# A nanobody against a bacterial heavy-metal-associated domain

A glutamate in a surface loop is the landmark of this site on a bacterial heavy-metal-associated domain-containing protein. Nearby lie a phenylalanine, a proline and a helix bearing both hydrophobic and acidic side chains. The binder is a nanobody of 122 residues. Every structure and every effect on binding described here comes from computation, not experiment.

Target sequence: MKENNISRYAEKKENALMETVVLKVSGMETEKDPKKVRRAAKQFEGVSKVTVNQETGEVEVGFEPPATLNVIKLAIEEEGFTVSE

Starting nanobody: QVQLQESGGGLVQAGGSLRLSCAAAGRTSGIKEVGWFRQAPGKEREFVGTMILKLGLTYYADSVKGRFIISRDNAKNTVYLQMNSLKPEDTAVYYCAADEIIRLTSERFRYWGQGTQVTVSS

Folding the sequences together gives this model.
Amino acid sequence: MKENNISRYAEKKENALMETVVLKVSGMETEKDPKKVRRAAKQFEGVSKVTVNQETGEVEVGFEPPATLNVIKLAIEEEGFTVSE
Amino acid sequence: QVQLQESGGGLVQAGGSLRLSCAAAGRTSGIKEVGWFRQAPGKEREFVGTMILKLGLTYYADSVKGRFIISRDNAKNTVYLQMNSLKPEDTAVYYCAADEIIRLTSERFRYWGQGTQVTVSS
């Protein structure tokens, strides 16, 4: 039996550098395009969550260093989509 | 399942130039990034520079900016580190590293070469 309250300690882990941003992405015309966008964004160390709404073009990205918003945008654009702020 | 081999190290005088190569073999099609690191005796390994292969985007440590250039041969599985205007403080073992995840400045690369010695004499 472990002496310490390890589960309580793990719940206190801090994500001080985590950012969440919503990008406006256009060009998602096929039903497979949201997966391409998710894959492009998740290739970077530090990206933890990508949620795509194909109807609105909104793409929510959770990330922390070393990932940056700029490299994530560039990767999505490389797949043929347009990213606006 | 990826093997990396550095080459091109050696002894060079301060102010000189040297080009390192990082050749990749094995299942290389998933590799997205190749980075260069170095470790001098008694010091921690430090980031030198990296290239995101598909984007052609490069990042460099401040201590080497403007002197070191990362390039690749698109027809080959080889990435180069051109080192110009070398200084005695550039003396180190140089390692290339590669990954299927883009690590940027992080040292969490999955694959590492064995290292090649660069010695810069004053």

Numbering runs sequentially along each chain, without an antibody scheme. That glutamate is the target's E45, and the nanobody meets it with its CDR3 loop. CDR2 reaches the target's helical E78 and E79, while K32 of CDR1 rests against target Q43. All swaps are in the nanobody, and each variant is built from and compared with the incumbent, the best design so far.

## CDR3 around the target's E45

Problem: R108 forms a salt bridge with target E45, while E107 makes no lasting contact. What follows from E107→P with R108→G?

Solution: Predicted binding is far weaker, and the nanobody cannot be placed reliably. Glycine removes a positive charge and proline constrains the backbone, so either could be responsible.

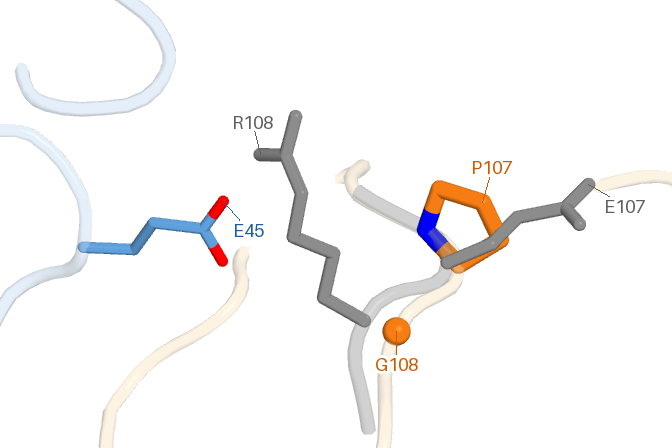
R108→G and E107→P near target E45, with old side chains in gray, new ones in orange and target residues in blue. The close-ups each come from a single predicted structure, whose polar contacts are dashed; the text counts only contacts that most of the models share.

Problem: I101 and R103 both lie against target E45, and R103 also pairs with its charge. How does I101→V with R103→A fare?

Solution: It badly underperforms in silico, leaving the binding mode uncertain. Both side chains shrink and alanine cannot form a salt bridge, but their effects cannot be separated.

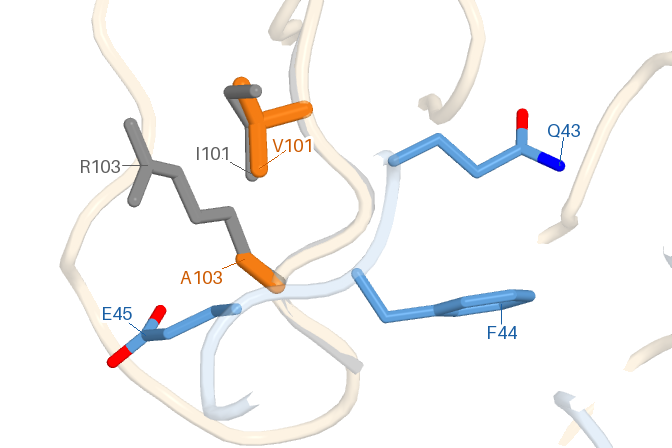
I101→V and R103→A, overlaid on the earlier pose, with target Q43, F44 and E45.

Problem: S106 hydrogen-bonds to target E45, and L57 in CDR2 grazes target L74. What do L57→M and S106→E do?

Solution: The variant is predicted to bind much worse, with no dependable pose. Replacing a hydrogen-bond donor with an acid beside E45 plausibly causes repulsion, though the methionine may contribute.

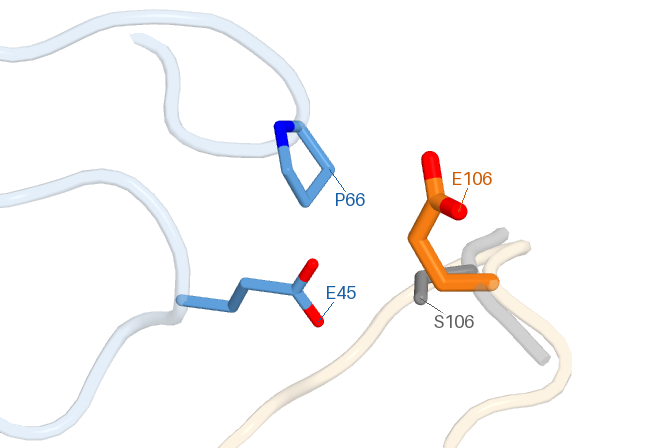
S106→E, overlaid on the earlier pose, with target E45 and P66.

## Beside the contact surface

Problem: E100 in CDR3 has no steady partner on the target. Does E100→T matter?

Solution: Predicted binding is essentially unchanged, and the incumbent stays. Threonine finds no partner either, which suggests the interface depends little on this charge.

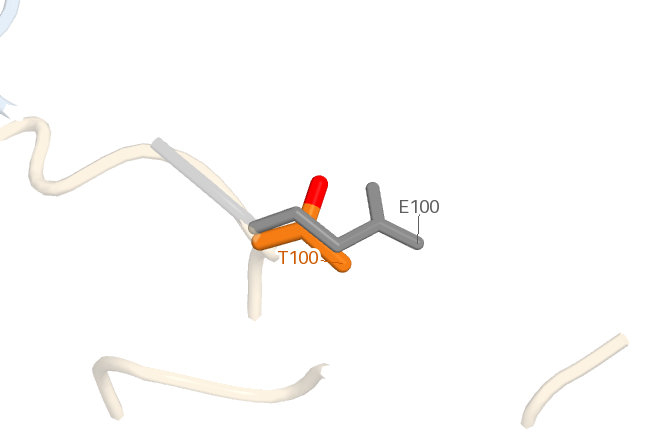
E100→T, with no target residue close enough to draw.

Problem: E33 in CDR1 also lacks a lasting target contact. What happens with E33→D?

Solution: Predicted binding is improved, and this variant becomes the incumbent. Aspartate keeps the charge on a shorter side chain and still stays clear of the target, so the contacts do not explain the gain.

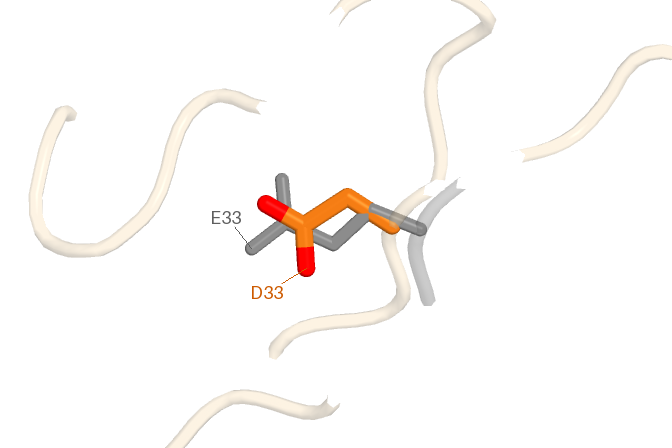
E33→D, with no target residue near enough to show.

## The hydrophobic residues of CDR3

Problem: I101 rests against target E45. What is the effect of its isomer, in I101→L?

Solution: The swap is predicted to destabilize the complex greatly. Leucine lies against target Q43 instead of E45. Isoleucine branches at the beta carbon, next to the backbone, and moving that branch outward probably alters the fit.

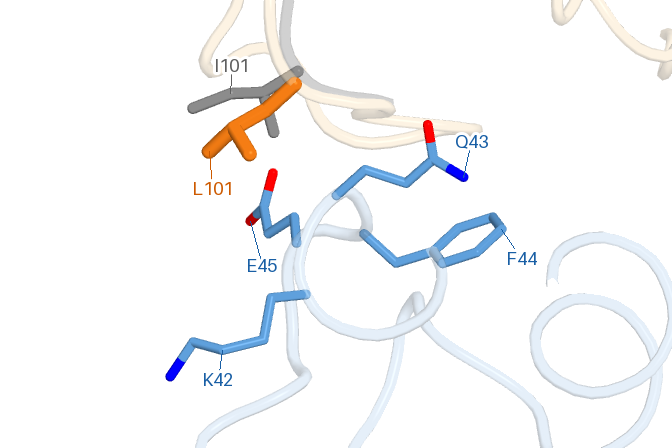
I101→L beside target K42, Q43, F44 and E45.

Problem: L104 sits against target P66, which T105 only brushes. How does L104→N with T105→I compare?

Solution: Predicted binding is sharply reduced, and no trustworthy pose emerges. A polar amide is probably a poor partner for proline's nonpolar ring, although the swap at 105 could share the blame.

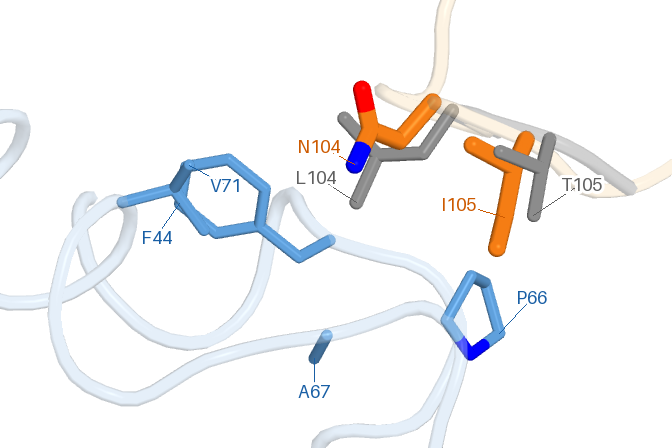
L104→N and T105→I, overlaid on the earlier pose, with target F44, P66, A67 and V71.

Problem: I102 nestles against target Q43 and F44, and its backbone hydrogen-bonds to the backbone of target Q43 and E45. What does I102→L do?

Solution: This variant is predicted to bind far worse and has no well-defined placement. Leucine has the same backbone groups, so side-chain shape is the likely issue. Beta branching may favor the extended conformation that such pairing needs.

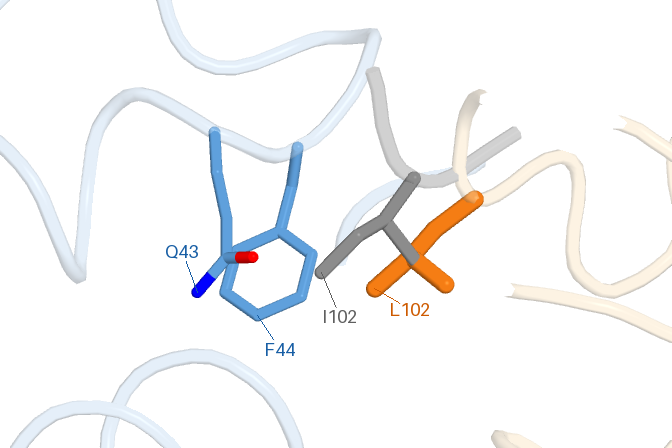
I102→L next to target Q43 and F44.

Problem: I102 lies against an aromatic ring, target F44. What comes of I102→F?

Solution: Predicted binding is again much weaker, with the pose unresolved. Aromatic rings can pack well together, but this one may not fit while the backbones stay paired.

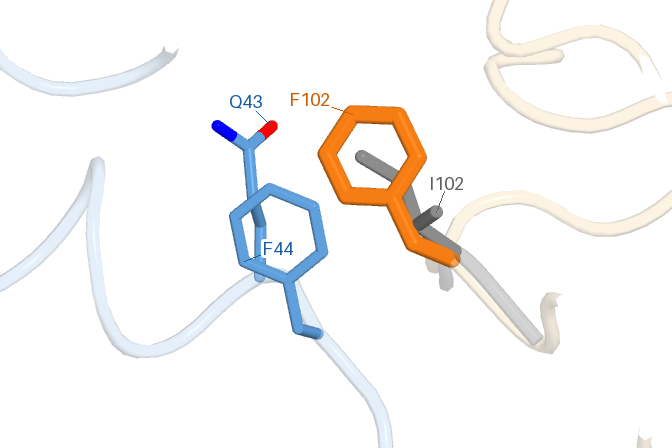
I102→F, overlaid on the earlier pose, with target Q43 and F44.

## From the target's helix to its loops

Problem: L55 in CDR2 leans on target E78, while R108 lies along target E45 and forms a salt bridge with it. What do L55→D and R108→I produce?

Solution: The pair underperforms heavily in silico, and its docking is uncertain. Aspartate would bring negative charge to an acidic helix, and isoleucine cannot pair with E45. Either or both may matter.

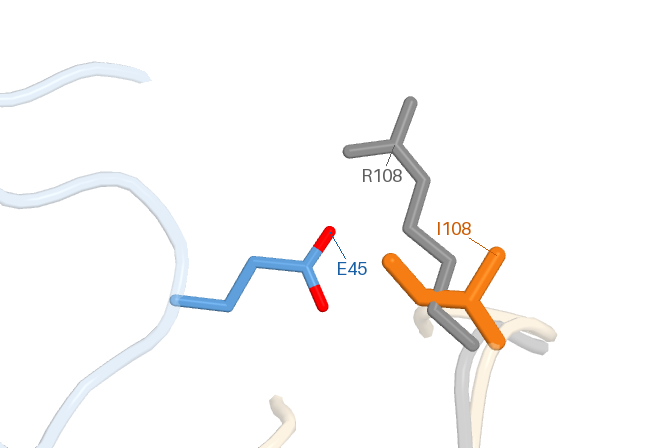
R108→I, overlaid on the earlier pose, with target E45.

Problem: L104 contacts target P66, and R108 contacts target E45. How does L104→I with R108→K fare?

Solution: It outperforms the incumbent in silico and replaces it. I104 still meets P66 and K108 keeps the salt bridge, although the nanobody's Y59 loses its packing against target V71. Each position retains its chemistry in a new shape that may fit better, but this variant cannot apportion the credit.

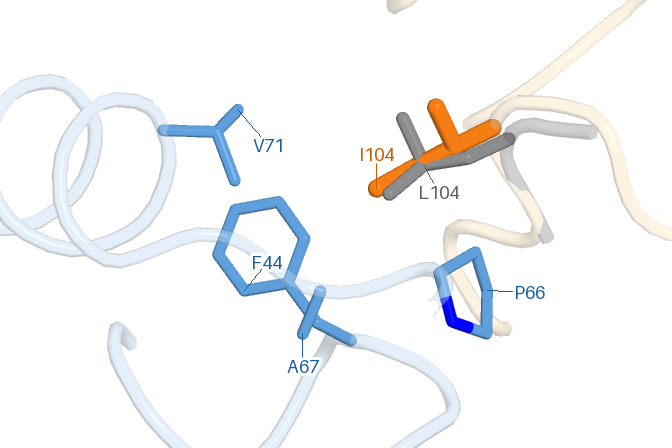
L104→I among target F44, P66, A67 and V71.

Problem: Y59 in CDR2 now only skims target V71, and I104 rests on target P66. What follows from Y59→L with I104→Y?

Solution: Predicted binding is greatly reduced, and the complex cannot be modelled with confidence. Tyrosine may be too bulky at 104, though losing the ring at 59 could also count.

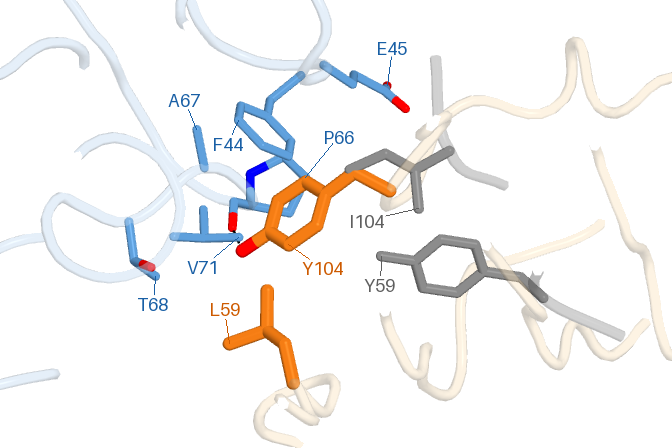
I104→Y and Y59→L with target F44, E45, P66, A67, T68 and V71.

Problem: In the incumbent, L55 touches both L74 and E78 on the target's helix. What does L55→V do?

Solution: The variant is predicted to bind much worse, without a settled pose. Valine is hydrophobic but shorter, so it probably cannot reach the helix as leucine does.

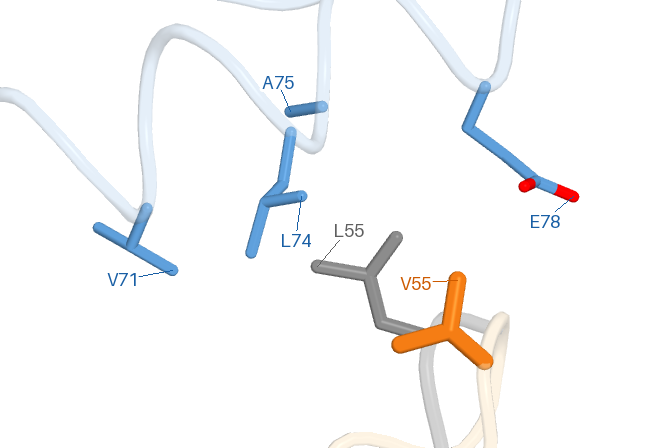
L55→V, overlaid on the earlier pose, with target V71, L74, A75 and E78.

Problem: I102 still fits against target Q43 and F44, with its backbone bonded to the target's. What is the result of I102→W?

Solution: Tryptophan is predicted to destabilize the complex severely, and no reliable arrangement appears. With leucine and phenylalanine faring similarly, this position seems to need isoleucine's particular shape more than hydrophobic bulk.

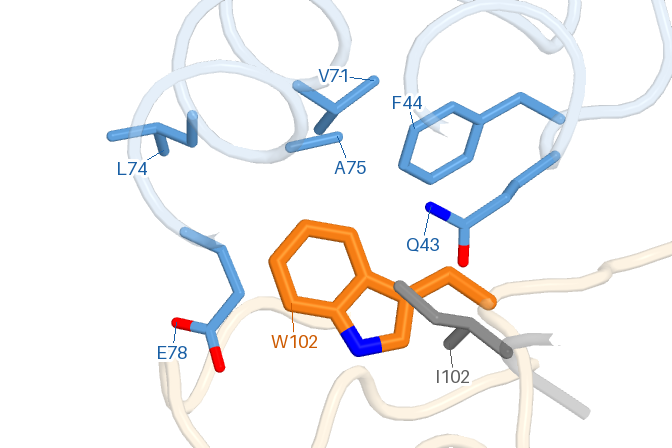
I102→W with target Q43, F44, V71, L74, A75 and E78.

## Along the CDR3 loop

Problem: E107 sits between S106 and K108 but has no persistent target contact itself. What happens with E107→L?

Solution: Predicted binding is stronger, giving a new incumbent. Leucine makes no steady contact either, so any explanation is indirect. Removing a negative charge may help the loop approach an acidic site.

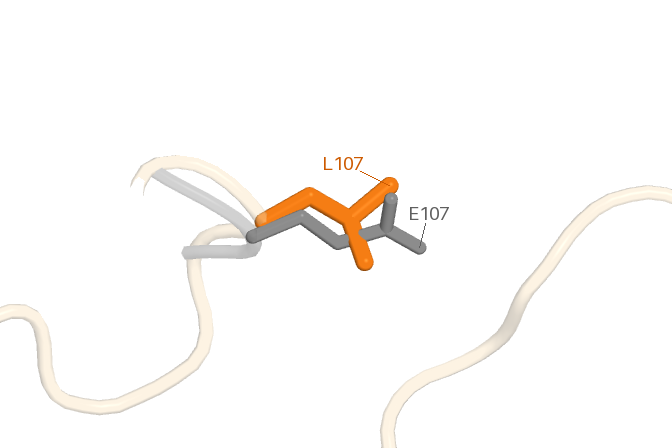
E107→L, with no target residue within drawing range.

Problem: I101 lies against target E45 and I104 against target P66. How do I101→L and I104→M perform together?

Solution: They underperform by a wide margin in silico. L101 again shifts to target Q43, while M104 touches P66 and also target V71. I101→L caused a large predicted loss alone, so methionine's own effect remains unknown.

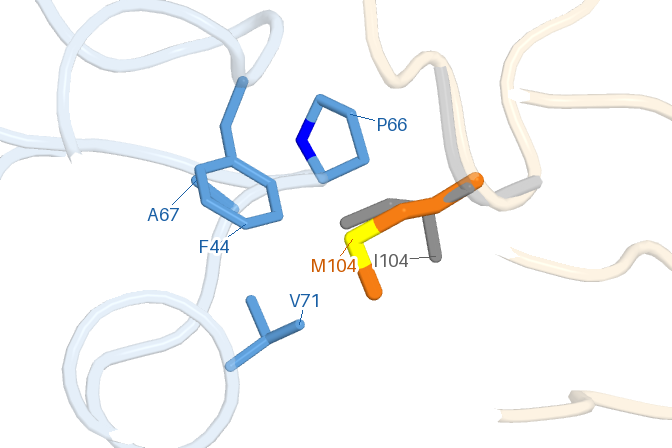
I104→M among target F44, P66, A67 and V71.

Problem: K108 forms a salt bridge with target E45. What does K108→G do?

Solution: Predicted binding is weaker, though the drop is smaller than in the earlier paired swaps that removed this charge. Glycine makes no lasting contact. The lost salt bridge is the likely cause, perhaps along with added flexibility.

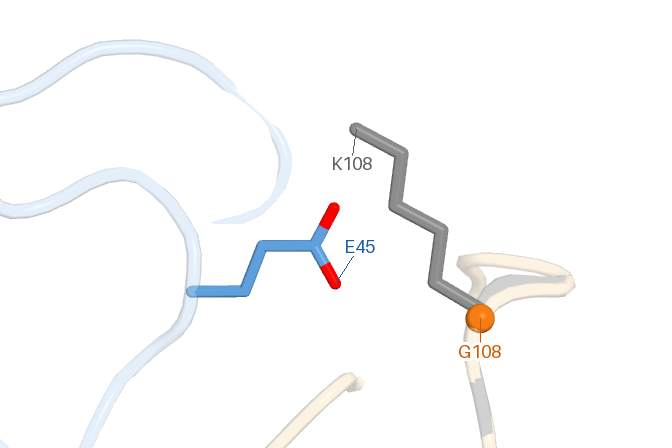
K108→G beside target E45.

Problem: I101 presents a nonpolar side chain to target E45. How does the polar swap I101→N fare?

Solution: It is predicted to bind far worse, and its position on the target is unclear. Asparagine could donate a hydrogen bond, but like leucine it lacks the beta branch. The position seems to depend on a close nonpolar fit.

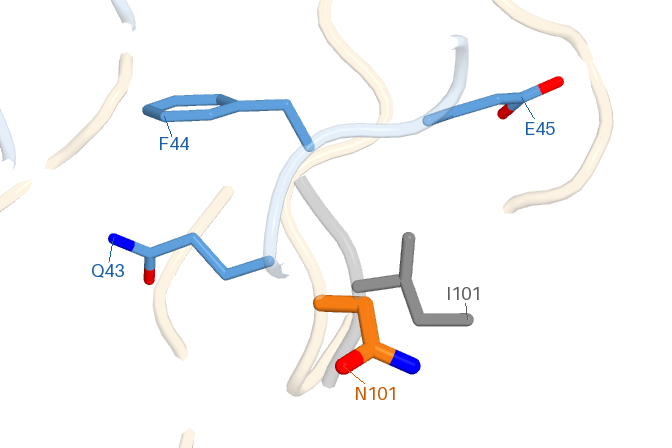
I101→N with target Q43, F44 and E45.

Problem: I104 rests on target P66. What happens when I104→L restores the starting residue, with K108 in place?

Solution: Predicted binding is greatly reduced. Leucine still touches P66, so the contacts alone do not explain the loss. This single swap shows a computed preference for isoleucine in this background and suggests that L104→I contributed to the earlier paired gain.

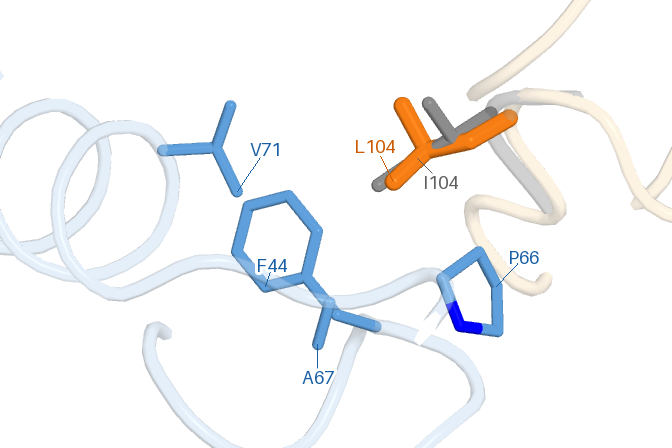
I104→L among target F44, P66, A67 and V71.

## What this target wants from a binder

The best design overall carries E33→D, L104→I, E107→L and R108→K. It is predicted to bind far better than the starting nanobody, and its interface is modelled with confidence.

Final nanobody: QVQLQESGGGLVQAGGSLRLSCAAAGRTSGIKDVGWFRQAPGKEREFVGTMILKLGLTYYADSVKGRFIISRDNAKNTVYLQMNSLKPEDTAVYYCAADEIIRITSLKFRYWGQGTQVTVSS

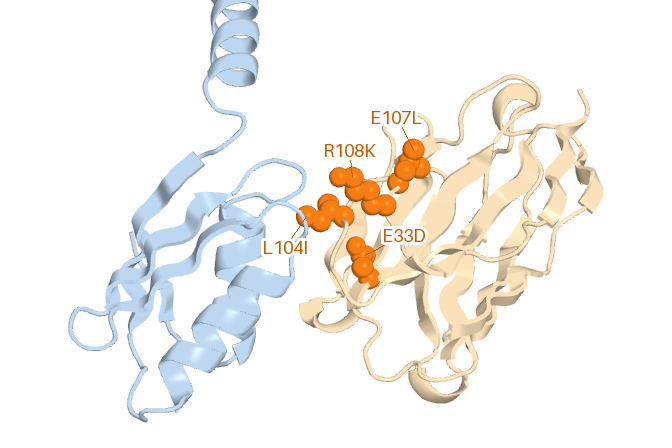
The final complex, with the target in pale blue, the nanobody in pale orange and side chains that differ from the start as orange spheres.

The predictions favor surrounding target E45 with positive charges and hydrogen-bond donors, here the nanobody's R103, K108 and S106. The evidence is clearest at 108, since 103 and 106 were changed only alongside other positions.

They also favor precisely shaped aliphatic side chains on the nanobody: I101 against target E45, I102 against target Q43 and F44 with the backbones paired, I104 against target P66, and L55 against target L74 and E78. The nanobody's K32 contact with target Q43 and its K54 salt bridge to target E79 are present in both the starting and final models, but neither residue was varied. Away from direct contact, aspartate is favored at binder position 33 and leucine at 107, for reasons that remain uncertain.

The predictions argue against aromatic bulk at 102, a shorter side chain at 55, a polar one at 101 and loss of the charge at 108. More tentatively, they discourage acids facing the target's glutamates. Even leucine in place of isoleucine brings a large predicted loss at 101, 102 and 104, so a side chain needs the matching shape as well as the matching chemistry.